Mutating a helical minibinder against a DUF3303 protein

The target was a DUF3303 domain-containing protein from a Caldilineaceae bacterium, or possibly one domain of it. The modelled site spanned helices, strands and loops, mixing nonpolar side chains with polar and charged ones. All structures and outcomes described here were predicted by computer, without experimental testing.

Target sequence: MKFLIVSKPRGSILQNASPEAIQQGKDMIQQGMDKGIIEAAYGLVSGGSVWVVNVDSNESLATWLRRYKFIYVHDVEVTPITDLNDLLDGYISHRS

Starting binder, 87 residues: QSLLERAMEVMDEFFDLYEEAQAAGLDDLAEKINAHLSLLLFFFFFAFDEEEGDDEETRKAFEGAVDFAEKSLEDVRELLKREKKKR

Co-folded model of the target and the binder:
Amino acid sequence: MKFLIVSKPRGSILQNASPEAIQQGKDMIQQGMDKGIIEAAYGLVSGGSVWVVNVDSNESLATWLRRYKFIYVHDVEVTPITDLNDLLDGYISHRS
Amino acid sequence: QSLLERAMEVMDEFFDLYEEAQAAGLDDLAEKINAHLSLLLFFFFFAFDEEEGDDEETRKAFEGAVDFAEKSLEDVRELLKREKKKR
Repeated sequence: MKFLIVSKPRGSILQNASPEAIQQGKDMIQQGMDKGIIEAAYGLVSGGSVWVVNVDSNESLATWLRRYKFIYVHDVEVTPITDLNDLLDGYISHRS
Repeated sequence: QSLLERAMEVMDEFFDLYEEAQAAGLDDLAEKINAHLSLLLFFFFFAFDEEEGDDEETRKAFEGAVDFAEKSLEDVRELLKREKKKR
């Protein structure tokens, strides 16, 4: 299942993180991308981040967000998404 | 203790310290704690695969991040104690 995640920290995260902490974060993001868990990751110029992630279920994502208490230190919006071409192909099939 | 269990404990303790710093009005310290929490946010994705025998490179990266976080947690505890005494 594919989700769009918009995350905005409740503070100035990058100003207070050491270069070593930032590098650890980059390494973990790269590992997630190499495994296909993270399909895309972007920084918001205004602050925060945007992610496209692949997770097995809604329950897995909800567990992750709550188990690590991420939602208590970030403002998080989660939107289920699908491939736009697949969606459009579905509409074409219904009209044929 | 598994690497996943260590990561979860570190995250719980960082969150507790974050709340404690906020309650004490120590906003700069709370933001520092929040930076560490945010940089650990992807532990779940690696931990989800741990039981399936993750490759050595992935395991080392995850272990390095957990080791760093555990060390930082001790430093944050010390700093929180000092800042609370000033108040």

Each variant was made from, and compared with, the best design so far, called the reference. Mutations, always in the binder, were carried forward only when a variant became the reference.

The first variant, L39K+F44K, put lysines at two helix 2 positions whose contacts were unknown, because the starting design could not be placed reliably on the target. It ranked lower. Its placement was also uncertain, so no contact explained the decline.

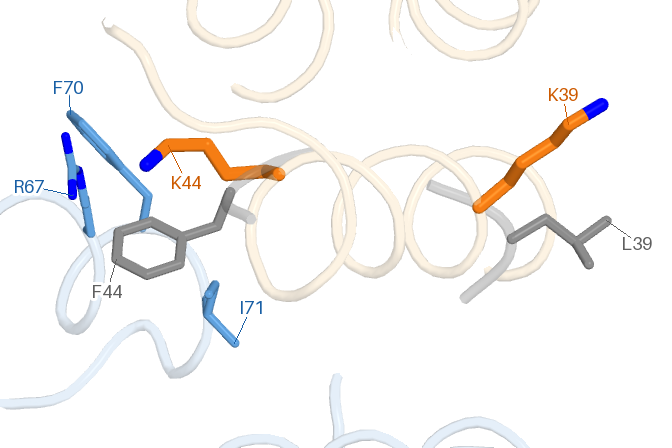
F44K and L39K near target R67, F70 and I71, with the old binder overlaid on the new pose (old side chains gray, new orange, target residues blue). Each close-up shows one of several predicted models, with close polar atoms joined by dashes; the text follows the consensus of the predictions, so the two can differ.

E5D+L41S+F45L shortened an acid in helix 1 and shrank two nonpolar residues in helix 2, again with no known earlier contacts. It outperformed the start in silico and became the reference. The binder now had a defined position: its S41 lay against target F70 and hydrogen-bonded to H74, its L45 met target L65 and F70, and its D5 had no steady partner. A small polar group beside a nonpolar contact may have settled the helix, although no mutation was tested alone.

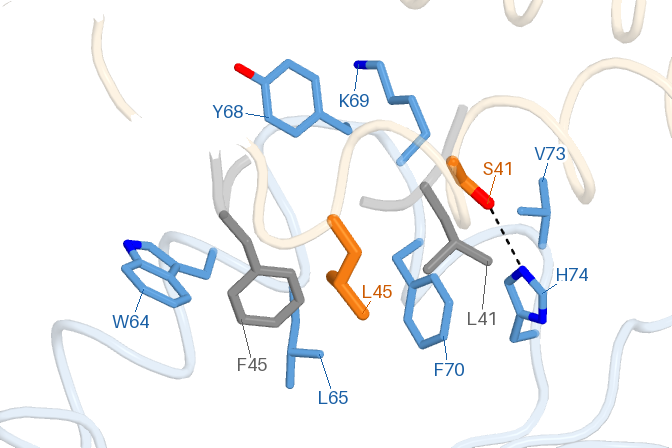
F45L and L41S near target L65, F70 and H74, with the old binder overlaid on the new pose.

L45F+F48R restored phenylalanine beside target L65 and F70 and replaced a loop residue that grazed target K35. The ranking hardly moved. Binder F45 contacted target W64 and L65, R48 met target I37 and W64, and binder F46 traded target W64 for W51. Position 45 apparently accepted either nonpolar side chain, hinting that serine mattered more in the preceding gain.

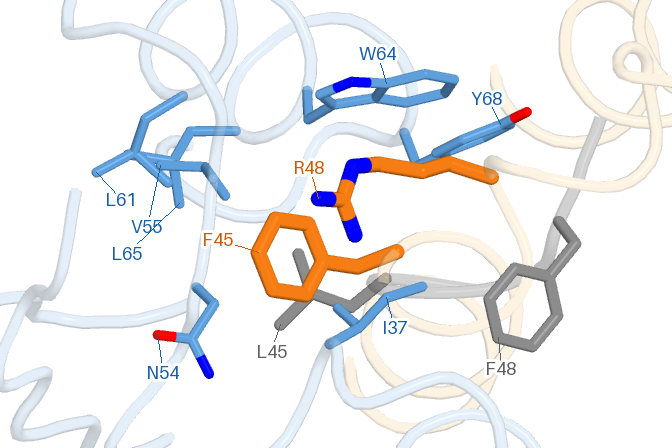
L45F and F48R near target I37, W64 and L65.

L45Y+A65E changed the same leucine, along with a helix 3 alanine at the edge of target Q24. This variant was inferior by the score and had no reliable placement. Tyrosine's hydroxyl may have suited the nonpolar patch poorly, though the added charge could also have been responsible.

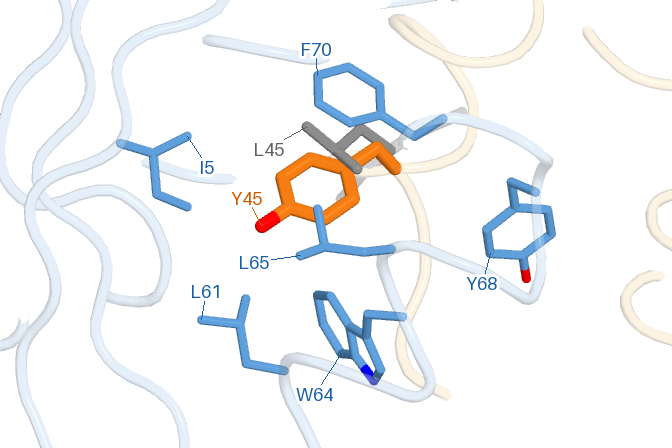
L45Y near target L61, W64, L65 and F70.

F15W+E31D enlarged a helix 1 ring resting on target Y72 and shortened a helix 2 acid with no lasting contact. It ranked level with the reference. Tryptophan reached target V73 as well as Y72, suggesting room for a larger ring but little need for one.

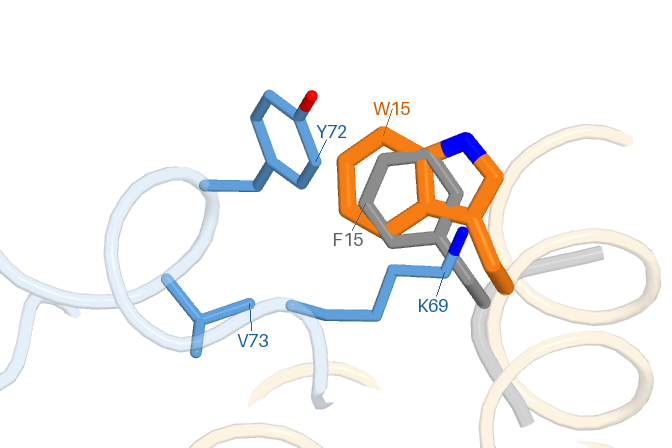
F15W near target K69, Y72 and V73.

In L4E+T58Q, the outgoing helix 1 leucine had lain against target R67 and Y68, and the helix 3 threonine against target Q31. Predicted affinity was essentially unchanged. Glutamate only brushed target Y68 and glutamine kept Q31, while binder A7 and F46 gained target Y68 and W51, respectively. These gains may have offset the lost leucine packing.

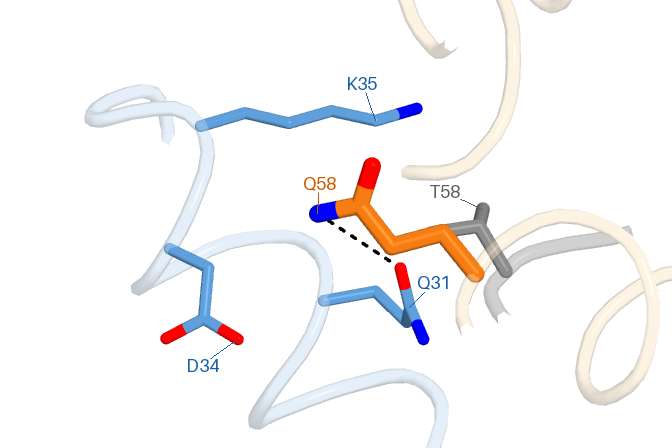
T58Q near target Q31, D34 and K35.

S38G+S41M+F48H replaced two helix 2 serines hydrogen-bonded to target H74, the first through its backbone, and the loop residue near target K35. The variant ranked far lower, and its position on the target became uncertain. Glycine could have loosened the helix, while methionine lacked serine's hydroxyl and may have crowded target F70.

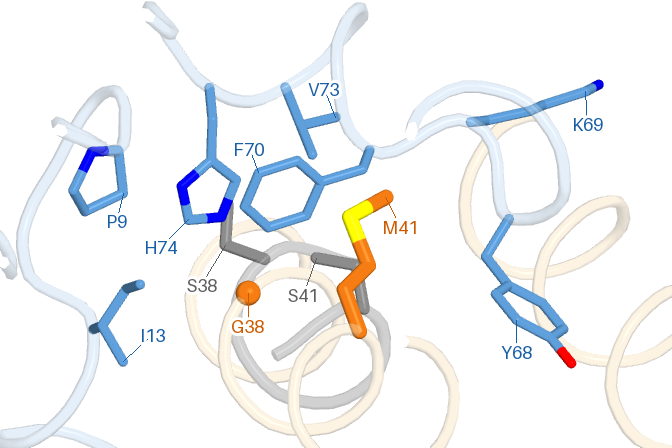
S41M and S38G near target F70, V73 and H74.

F48Q+A61F altered two marginal contacts, one from the loop to target K35 and one from helix 3 to target M28 and Q31. By the score, it matched the reference. Glutamine met target I37 and W64, phenylalanine covered target D27, M28 and Q31, and binder F46 gained target W51. The contacts did not explain why this extra packing brought no advantage.

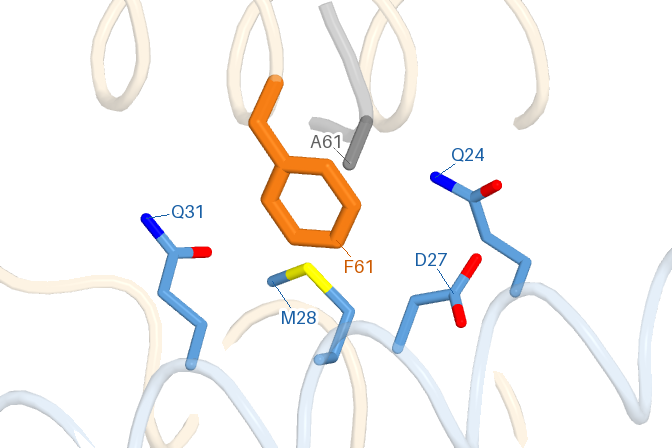
A61F near target Q24, D27, M28 and Q31.

D12E+S38E+F44Y changed a helix 1 aspartate salt-bridged to target K69, the serine whose backbone bonded to target H74, and a helix 2 ring against target Y68. It underperformed in silico, leaving no dependable model of the complex. Glutamate may have been too large for position 38, but the effects could not be separated.

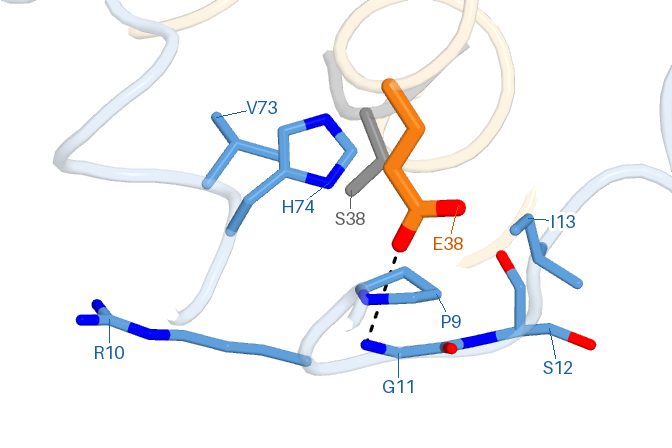
S38E near target G11, I13, V73 and H74.

F42K+F44A removed two rings from helix 2, the first lying among target I29, S49, W51 and F70, the second against target Y68. The pair was expected to reduce affinity sharply. No convincing placement remained, plausibly because lysine brought charge into a largely nonpolar pocket while alanine gave up aromatic packing.

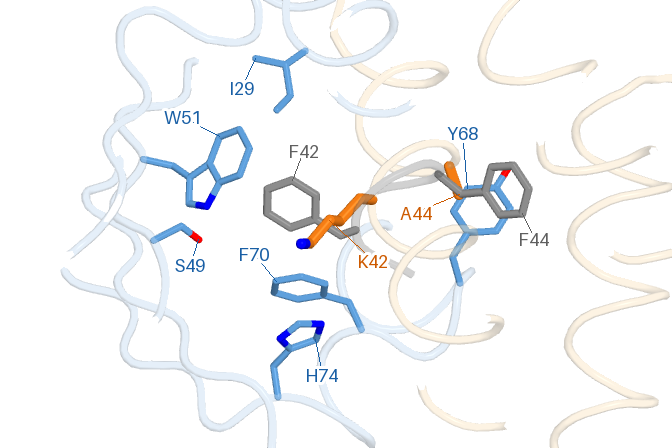
F42K and F44A near target I29, W51, Y68 and F70, with the variant overlaid on the earlier design's pose.

A35E+S41A+F46L replaced a helix 2 alanine grazing target I13, the serine beside target F70 and H74, and a loop phenylalanine surrounded by target I37, I38, V53 and W64. It ranked lower and could not be positioned with confidence. Losing the hydroxyl or underfilling the loop's pocket could each have contributed.

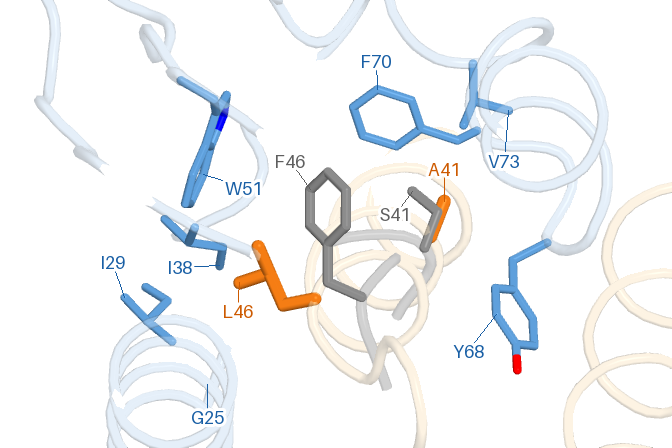
F46L and S41A near target I38, W51 and F70.

F42M+F48K exchanged the ring among target I29, S49, W51 and F70 for methionine, and the ring near target K35 for lysine. It was far superior by the score and became the reference. Methionine lay against target W51 and lysine against target W64. Binder A35 gained packing and a backbone-to-backbone hydrogen bond with target L14, and binder A7 met target Y68, although some contacts elsewhere disappeared. Flexible, nonpolar methionine may have let the helix seat better, while lysine perhaps suited a partly exposed position. Neither could be credited alone.

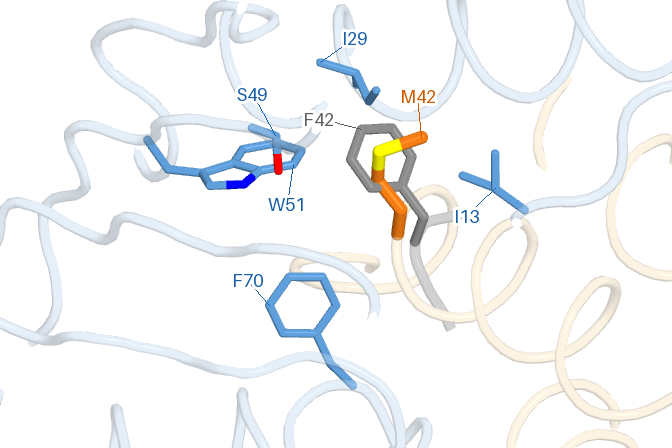
F42M near target I13, I29, W51 and F70.

S41N+A61R changed the serine bonded to target H74 and an alanine lightly touching target Q24, D27, M28 and Q31. It underperformed heavily in silico and lost its defined placement. Methionine, alanine and asparagine at position 41 had now all accompanied declines, suggesting a need for both small size and a hydroxyl, though each came with other mutations.

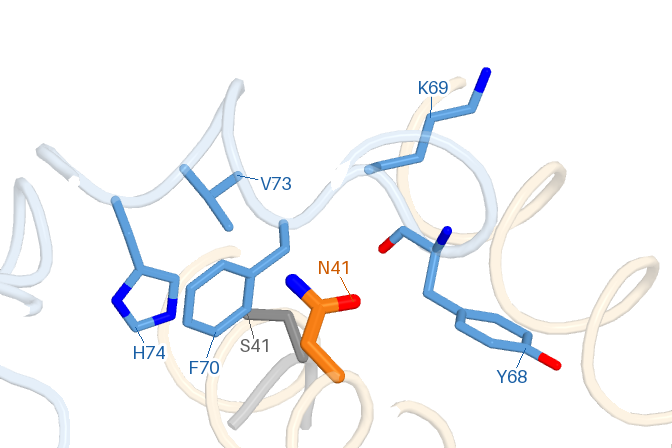
S41N near target F70, V73 and H74.

L4G+N34L replaced two loosely engaged residues, the leucine near target R67 and Y68 and a helix 2 asparagine near target G11, S12 and V73. The variant ranked higher and became the reference. Glycine remained peripheral, whereas binder L34 packed against target R10, G11 and V73. Binder S38 gained a hydrogen bond to the backbone of target G11, and binder F15 reached target V73, while binder A35 lost target I13 and L14. Leucine probably fitted this surface better and favored the helix, but its effect was not isolated.

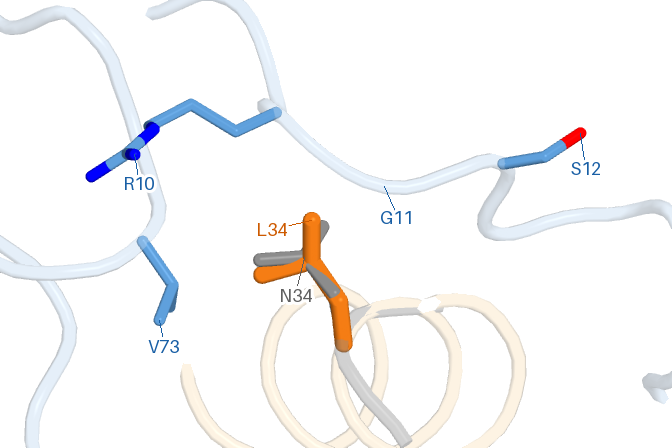
N34L near target R10, G11, S12 and V73.

L39I+G64K altered a helix 2 leucine against target I13 and A17 and a helix 3 glycine skirting target Q24. No appreciable change in affinity was predicted. Isoleucine kept only target I13, and lysine barely reached Q24. The conservative exchange apparently preserved enough nonpolar contact.

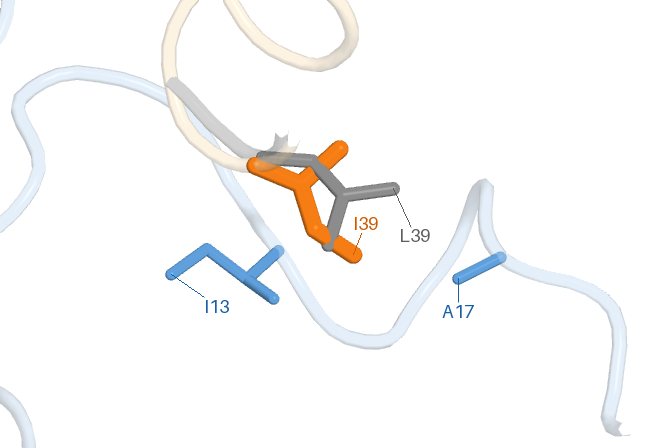
L39I near target I13 and A17.

Y18H+F46H replaced a helix 1 tyrosine without a steady partner and the loop ring enclosed by target I37, I38, V53, L61 and W64. It was far inferior by the score. Binder H18 remained unengaged. Binder H46 kept target I38 and W64, met M28 and G32, and hydrogen-bonded to the M28 backbone, but lost I37, V53 and L61. Binder M42 and F43 also lost target F70 and I22, respectively. The new hydrogen bond probably could not repay the lost nonpolar burial, although Y18H might also have disturbed the binder's fold.

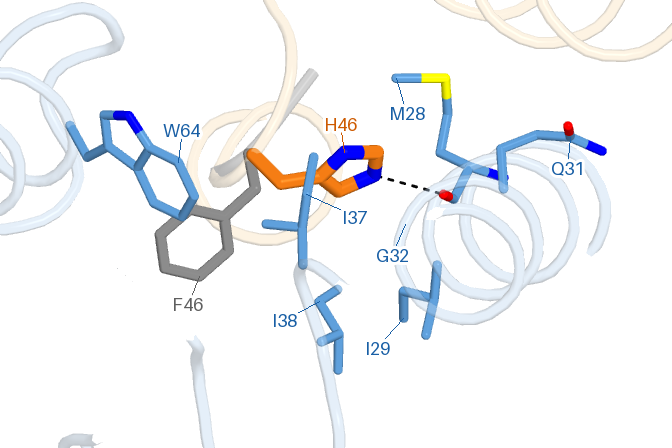
F46H near target M28, G32, I37, I38 and W64.

The best design overall was L4G+E5D+N34L+L41S+F42M+F45L+F48K. It ranked far higher than the start and had a confidently predicted interface.

Final binder: QSLGDRAMEVMDEFFDLYEEAQAAGLDDLAEKILAHLSLLSMFFLFAKDEEEGDDEETRKAFEGAVDFAEKSLEDVRELLKREKKKR

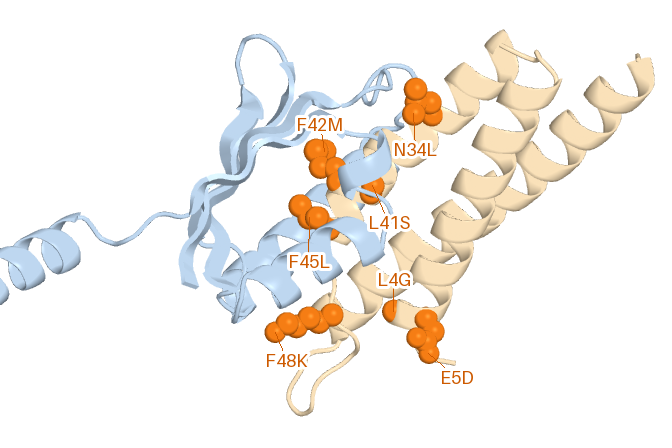
The final complex, with the target pale blue, the binder pale orange and side chains differing from the start as orange spheres.

Against this target, the predictions favored a nonpolar face on binder helix 2 and the following loop: methionine at 42 against target W51 and F70, leucine or phenylalanine at 45 against target L65, and phenylalanine at 46 in the pocket around target I38, V53 and W64. Beside these, they favored leucine at 34 against target V73 and small serines at 38 and 41, hydrogen-bonding around target G11 and H74. Binder F44 on target Y68, a ring at 15 on target Y72 and binder D12 paired with target K69 flanked this core, and position 48 accepted polar or positively charged residues.

With the caution that mutations always came in groups, the predictions argued against charge at 42, polar rings at 45 or 46, and replacing either serine. Extra bulk at 15 or 61 brought no computed benefit.